# Nanobody design against an OmpA family protein

The chemical problem at this site is that greasy and charged groups sit close together. A helix with hydrophobic side chains lies near a strand whose backbone offers hydrogen bonds, and arginines are scattered across both. A binder has to cover the nonpolar surface without burying polar groups that lack partners.

The target is an OmpA family protein from Pseudomonadota, possibly a single domain of it, and the binder is a 122-residue nanobody. All structures and binding effects here are computed estimates that would need checking by experiment.

Target sequence: MNLYVVCHTDNVGGYESNLSLSRARAEAVVAALVAQADIDRVRLVPAGVADLAPVASNATESGRAMNRRVELVAR

Starting nanobody: QVQLVESGGGLVQPGGSLRLSCAASGFIALIDYMGWYRQAPGKQRELVARFDFDGGTDYADSVKGRFTISGDNAKNTVYLQMNSLKPEDTAVYYCNAELLPINYGGRPPDYWGQGTQVTVSS

The predicted pose of the binder on its target:
Amino acid sequence: MNLYVVCHTDNVGGYESNLSLSRARAEAVVAALVAQADIDRVRLVPAGVADLAPVASNATESGRAMNRRVELVAR
Amino acid sequence: QVQLVESGGGLVQPGGSLRLSCAASGFIALIDYMGWYRQAPGKQRELVARFDFDGGTDYADSVKGRFTISGDNAKNTVYLQMNSLKPEDTAVYYCNAELLPINYGGRPPDYWGQGTQVTVSS
Repeated sequence: MNLYVVCHTDNVGGYESNLSLSRARAEAVVAALVAQADIDRVRLVPAGVADLAPVASNATESGRAMNRRVELVAR
Repeated sequence: QVQLVESGGGLVQPGGSLRLSCAASGFIALIDYMGWYRQAPGKQRELVARFDFDGGTDYADSVKGRFTISGDNAKNTVYLQMNSLKPEDTAVYYCNAELLPINYGGRPPDYWGQGTQVTVSS
């Protein structure tokens, strides 16, 4: 079973910058899970999606805070 | 599980300086922000300074121009340089780390250090 580690940003900053940031964060979370939770690296798939999947409005700070998140998705 | 260890508090005369440190360890990959809060006797805990490891900072109005927060990503440590200290700055200073939430549906978890006393008196 694979587990996707998906990192999301809000809409502050440029798209390319946020894509790079979310990818780097996802990779860091995977590395920490491998090192500190003894999870086999092959079971973890990092993904960064920038601000492309909001769950709340980016027009307010409370909405932007909800969009800045990590999702663990079983596949 | 994130652990925070503060250091650098103490007794200092008005106008003096102190530098606080807070080292984070454990599962630190989810840390979004680190910062300092303070609580004086009989008062509510208040934000002093907050540091985003992407470079953003935020300060309470009462400390702007006197306090500087900075971070060392390689050591997962934030520092609070406190200059021109006043008796009103006397408080217990707490390090805080706020983590990105995993899946939405709950408050982002945060962690607190034990606190370090700062006393400014003549």

Numbering runs sequentially along each chain and follows no antibody scheme. At the start, the binder's CDR1 loop lies against the target helix around V29 and A32, while CDR3 pairs with the target strand at V70. Mutations always belong to the binder, and each candidate is built from and compared with the reference, the best design so far.

## 1. I31L and L100F

The predicted consequence of I31L with L100F is weakened binding. In the reference, I31 in CDR1 only grazes target R25, while L100 in CDR3 rests against target R25, R68 and V70. The candidate has no reliable pose, so its contacts cannot be read. A rigid aromatic ring may be too large for the leucine's space, although I31L could also contribute. The starting design remains the reference.

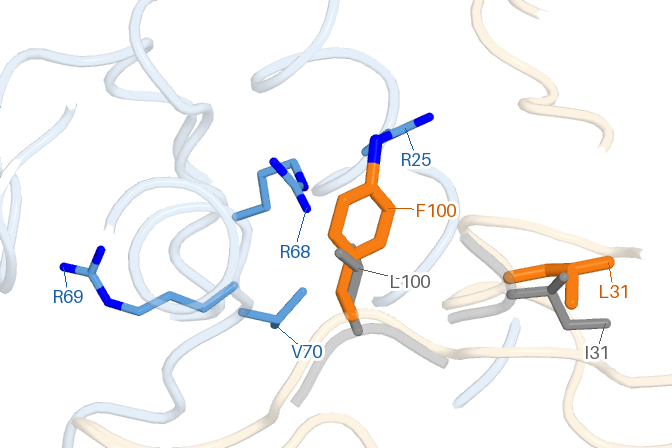
L100F and I31L near target R25, R68, R69 and V70, with old side chains in gray, new ones in orange and target residues in blue. Each close-up shows one of several predicted models, with close polar atoms joined by dashes; the text counts only contacts that most of the models share.

## 2. D32N, P101S and N103G

D32N, P101S and N103G are flagged for a predicted affinity loss. In the reference, D32 in CDR1 forms a salt bridge with target R68, and P101 and N103 in CDR3 make backbone hydrogen bonds with target V70. No dependable pose emerges for the candidate. Removing the charge opposite R68 is a plausible cause, but this candidate cannot separate the mutations. None is kept.

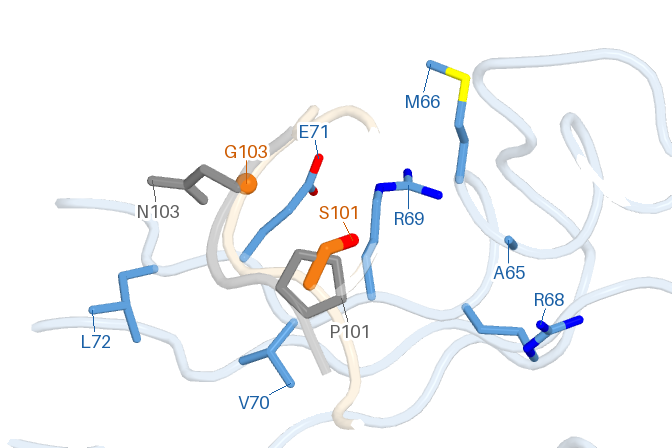
P101S and N103G beside target R68, R69, V70, E71 and L72.

## 3. F53Y, P101S and Y104R

F53Y, P101S and Y104R, when placed in the reference, favorably shift predicted binding. Position 53 in CDR2 previously had no stable contact and now lies against target L21 and R25. S101 keeps the backbone bond to target V70 and adds one to R68, plausibly because serine has the backbone NH that proline lacks. R104 still touches target V55 and gains a salt bridge to E71, though it sits near the like charge of R69.

Binder A29, L100 and I102 give up some packing. The mutations share the credit, and all are carried forward.

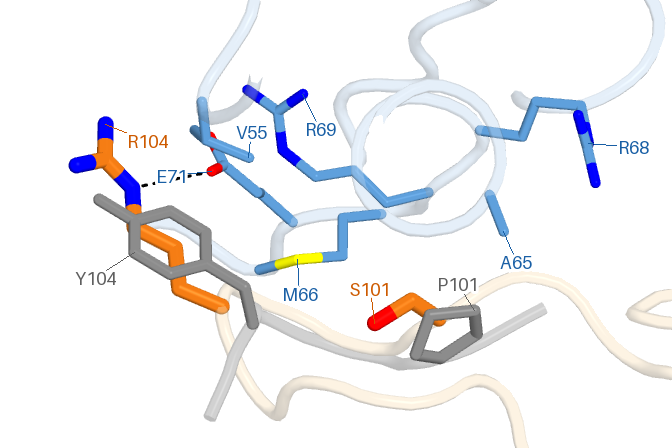
P101S and Y104R with target V55, R68, R69 and E71.

## 4. D52G and N103G

Think of D52G with N103G as a large upgrade to predicted binding. Position 52 in CDR2 has no lasting target contact before or after. G103 keeps the backbone bond to target V70 but loses the asparagine's bond to the L72 backbone.

Elsewhere, binder R50 gains a salt bridge with target E61, while also approaching the like-charged R68. Removing D52 may free R50 to reach the target, or the glycines may let the loops settle better. This candidate becomes the reference.

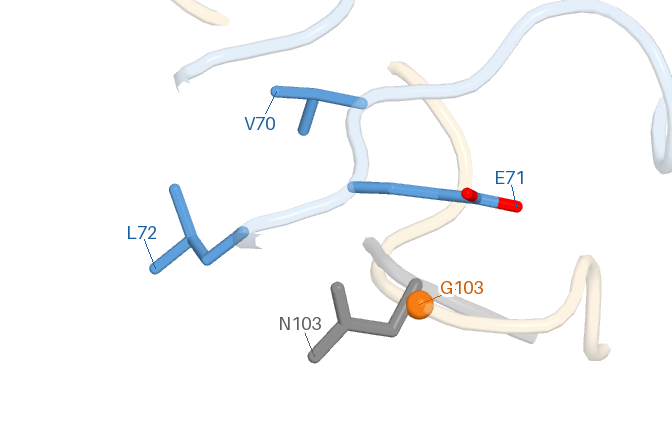
N103G alongside target V70, E71 and L72.

## 5. F27Y and A29G

The computed consequence of F27Y with A29G is greatly weakened binding. F27 in CDR1 covers target A32, L33 and Q36, whereas tyrosine loses L33. G29 only skims the helix where alanine pressed against target V29. Binder G26 also loses its hydrogen bond to target Q36, L30 leaves target V70, and the R50 bridge breaks. Adding a hydroxyl and removing a methyl may unseat CDR1 from this hydrophobic patch. Both mutations are dropped.

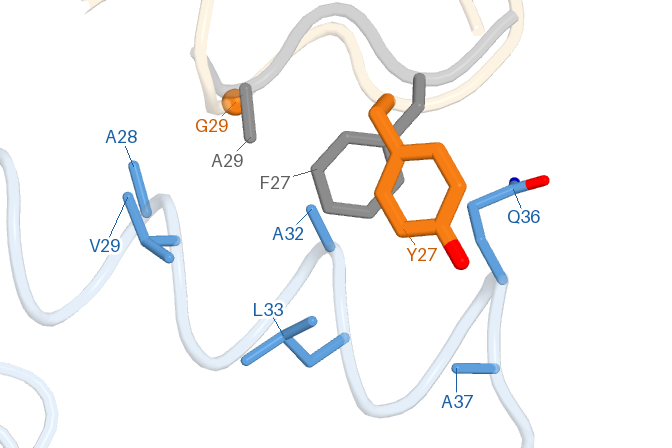
F27Y and A29G against target A28, V29, A32, L33 and Q36.

## 6. S101R and P108I

The flag on S101R with P108I is a predicted drop in affinity. R101 keeps the serine's backbone bonds and adds packing on target M66, but I108 loses the contact that proline made with target A65. Proline's rigidity may help shape CDR3, and another positive charge may be unwelcome near target R68 and R69. The reference is unchanged.

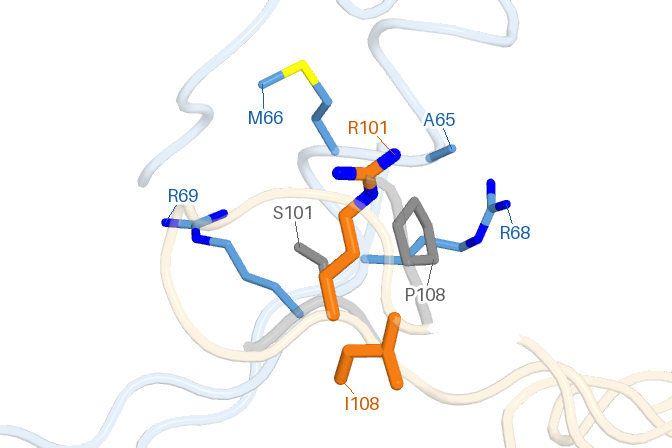
S101R and P108I near target A65, M66, R68 and R69.

## 7. G26Q and G103V

G26Q and G103V, introduced into the reference, shift modelled binding sharply for the worse. G26 in CDR1 loses its backbone hydrogen bond to target Q36, and G103 in CDR3 loses its own to target V70. Neither replacement holds a contact. Binder F27 also comes off the helix, although L100 regains target V70. Glycine permits backbone angles that are difficult for other residues, so either loop may be distorted. Both glycines stay.

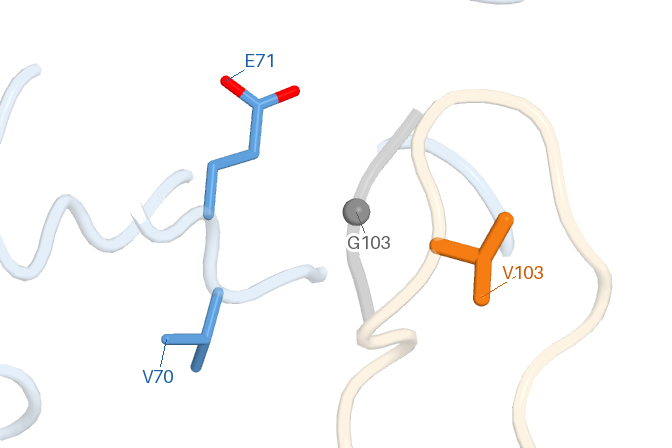
G103V next to target V70 and E71.

## 8. Y53F and L100I

Think of Y53F with L100I as a downgrade to expected binding. F53 keeps the tyrosine's contacts with target L21 and R25, and I100 adds target V70 to the leucine's R25, R68 and R69. These local contacts do not explain the loss. Farther away, binder F27 leaves target Q36 and R50 loses target E61, which suggests a subtle change in seating. Neither mutation is kept.

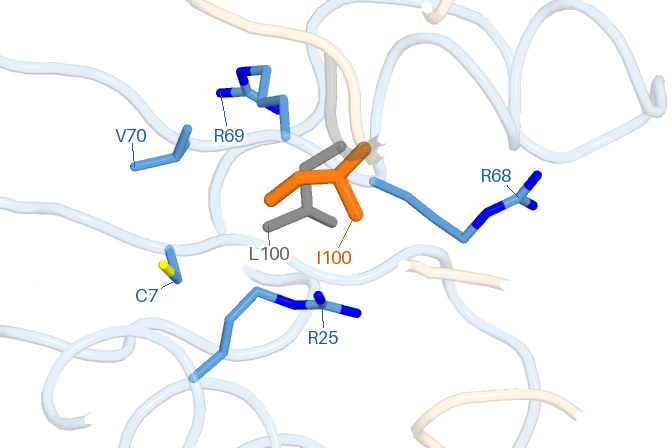
L100I among target C7, R25, R68, R69 and V70.

## 9. F27I and Y33T

F27I with Y33T has weaker predicted binding as its consequence. Both remove aromatic rings from CDR1. I27 merely brushes target Q36, giving up A32 and L33, and T33 no longer reaches target R68, on which the tyrosine lay. Binder D32 and L100 pick up some packing, while L30 loses target V70. The smaller side chains probably cannot span the same surfaces. The reference stands.

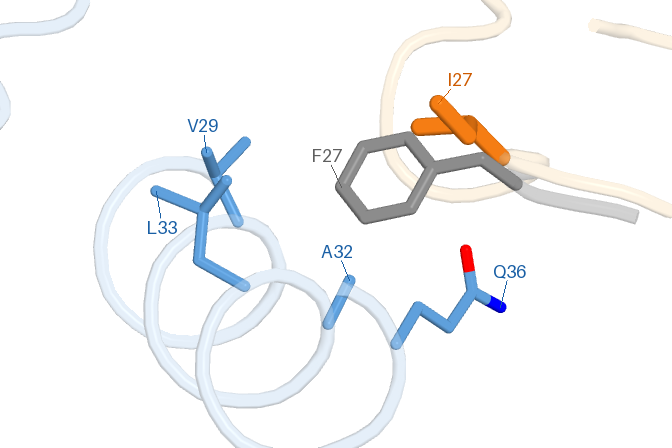
F27I facing target V29, A32, L33 and Q36.

## 10. I102G and G105P

I102G with G105P is flagged for a computed affinity loss. Both CDR3 positions are marginal contacts: 102 grazes target V70 before and after, while 105 goes from skimming target V55, M66 and R69 to skimming only M66. Between them, binder G103 loses its backbone bond to target V70, though L100 gains packing there. Moving the loop's flexible and rigid points may disturb strand pairing. The candidate is set aside.

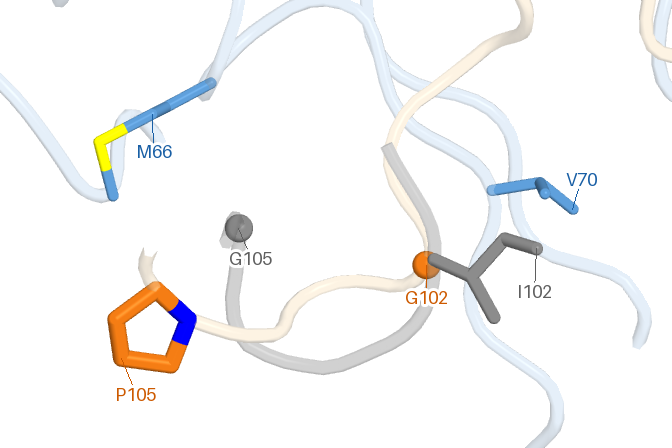
G105P and I102G near target M66 and V70, with the old binder laid onto the new pose.

## 11. L100Y and G103H

Placing L100Y and G103H in the reference shifts predicted binding very unfavorably. L100 had nestled among target R25, R68 and R69, and G103 had paired with the target V70 backbone. As in candidate 1, an aromatic residue at 100 comes with no trustworthy pose. Crowding is a reasonable inference, but histidine at 103 may contribute as well. Neither is carried forward.

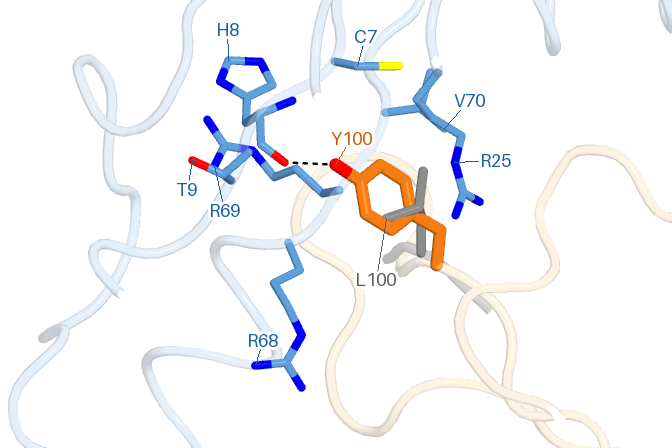
L100Y with nearby target C7, R25, R68, R69 and V70.

## 12. M34S and D54N

Think of M34S with D54N as an upgrade to modelled binding. Position 34 in CDR1 makes no sustained target contact with either side chain, and position 54 in CDR2 only brushes target L21 in both forms. Binder A29 loses its packing on target V29. The contacts do not account for the gain, though a neutral amide may be easier than a carboxylate to place beside leucine. Both mutations enter the reference.

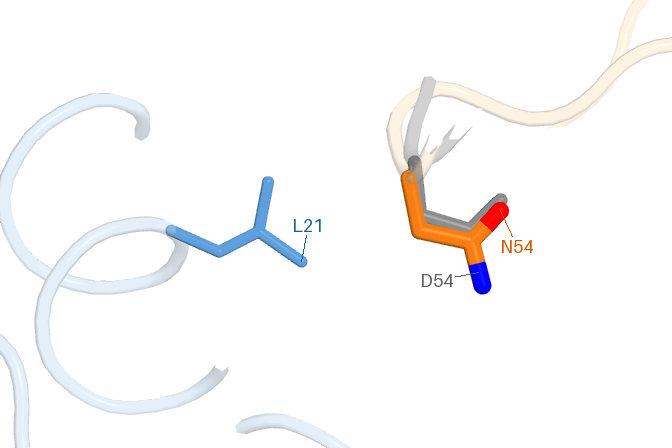
D54N beside target L21.

## 13. D32N, G56D and L100V

The expected consequence of D32N, G56D and L100V is weakened binding. D32 now bridges target R25 and R68, and asparagine retains only a hydrogen bond to R25. V100 touches the same target residues as leucine, and position 56 in CDR2 stays out of contact. Binder A29 gains helix contacts, but Y33 loses target R68, R50 loses target E61 and F27 loses target Q36. The missing charge is a likely contributor. The reference is retained.

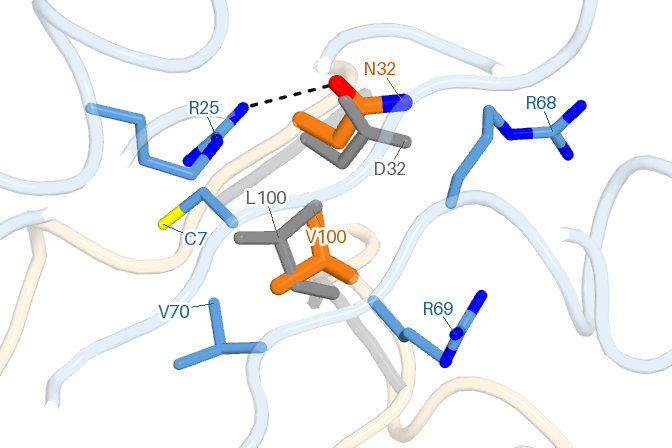
L100V and D32N around target R25, R68, R69 and V70.

## 14. L30T, L100V and P109D

The flag on L30T, L100V and P109D is a large predicted affinity loss. L30 in CDR1 sits against target V29 and V70, which threonine hardly reaches. V100 keeps target R68 and R69 but loses R25 and V70. Position 109 in CDR3 stays off the target, and binder Y33 and R50 lose their contacts. Shortening both leucines probably underfills the space between helix and strand. All three mutations are discarded.

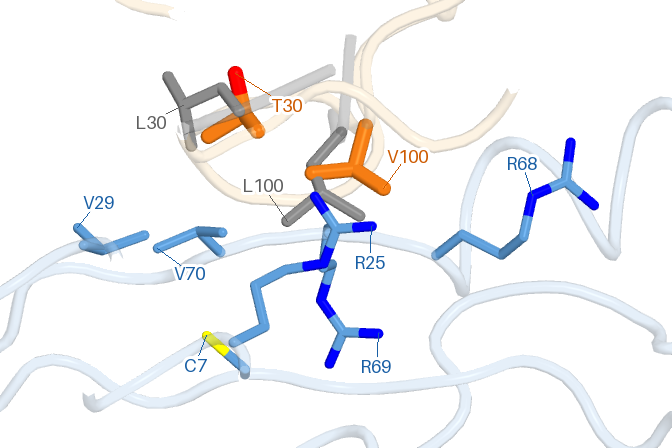
L100V and L30T with target R25, V29, R68, R69 and V70.

## 15. D32N and L100V

D32N and L100V, when placed in the reference, shift computed binding strongly for the worse. Again N32 trades salt bridges for a hydrogen bond to target R25, V100 keeps the leucine's partners, and binder R50 loses target E61. New helix contacts from binder F27 and A29 apparently do not compensate. Candidate 13 differs only by G56D and fares less badly, for no reason evident at position 56. The reference does not change.

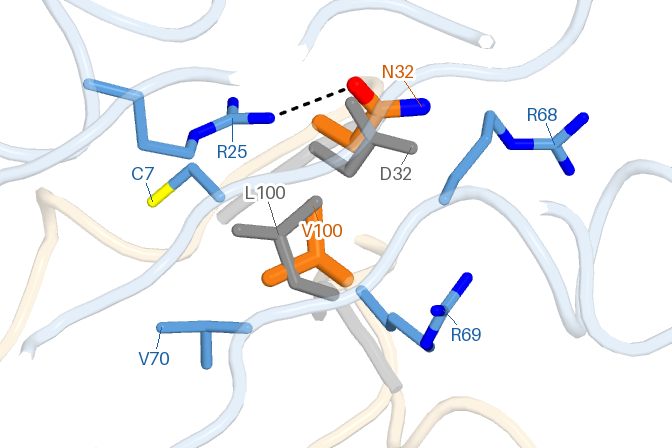
L100V and D32N beside target C7, R25, R68, R69 and V70.

## 16. Y53F, E98D and G105Y

Think of Y53F, E98D and G105Y as a downgrade to predicted binding. F53 keeps target L21 and R25 and adds A24. In CDR3, E98 had formed a salt bridge with target R68, which the shorter aspartate apparently cannot reach, and Y105 loses the glycine's light contacts. Binder A29, N54 and S101 gain contacts, but Y33 and R50 lose theirs, further stripping the area around target R68. The mutations are not adopted.

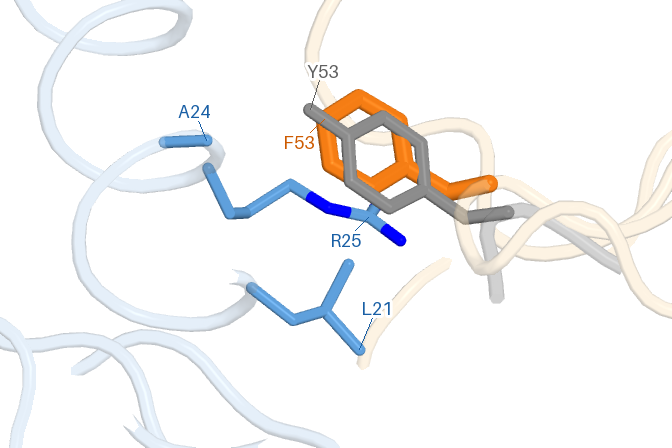
Y53F against target L21, A24 and R25.

## The resulting design

Candidate 12 is the best overall, carrying M34S, D52G, F53Y, D54N, P101S, N103G and Y104R. Its modelled interface is confident, and its predicted binding is far better than that of the starting design.

Final nanobody: QVQLVESGGGLVQPGGSLRLSCAASGFIALIDYSGWYRQAPGKQRELVARFGYNGGTDYADSVKGRFTISGDNAKNTVYLQMNSLKPEDTAVYYCNAELLSIGRGGRPPDYWGQGTQVTVSS

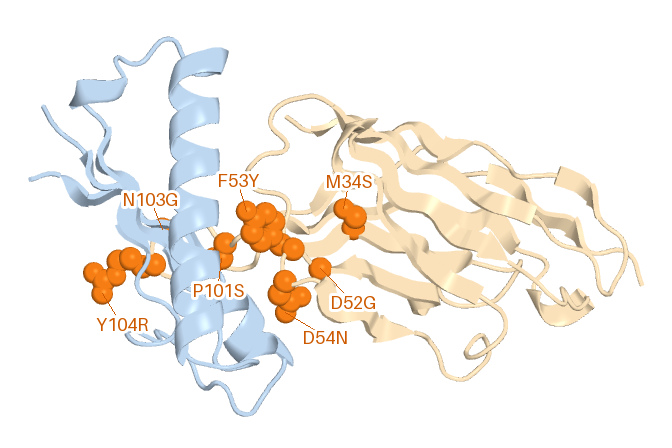
The whole final complex, with the target in pale blue, the binder in pale orange and side chains that differ from the start as orange spheres.

## What this target wants

Because every candidate combines mutations, preferences at single positions are inferences. The predictions favor acidic side chains facing the target's arginines: binder D32 for R25 and R68, and the long reach of E98 for R68. Binder Y33 also lies on R68, and R50 pairs with target E61, a bridge that many weaker candidates lose.

For packing, they favor phenylalanine at binder position 27 over target A32, L33 and Q36, leucines at 30 and 100 between helix and strand, and tyrosine at 53 against target L21 and R25. Along the strand, they favor serine at 101 and glycine at 103 for backbone pairing, with P108 resting on target A65.

The changes they disfavor are neutralizing D32, shortening E98, replacing F27 or L30, putting aromatic or beta-branched residues at 100, and adding bulk at glycines 26, 103 and 105.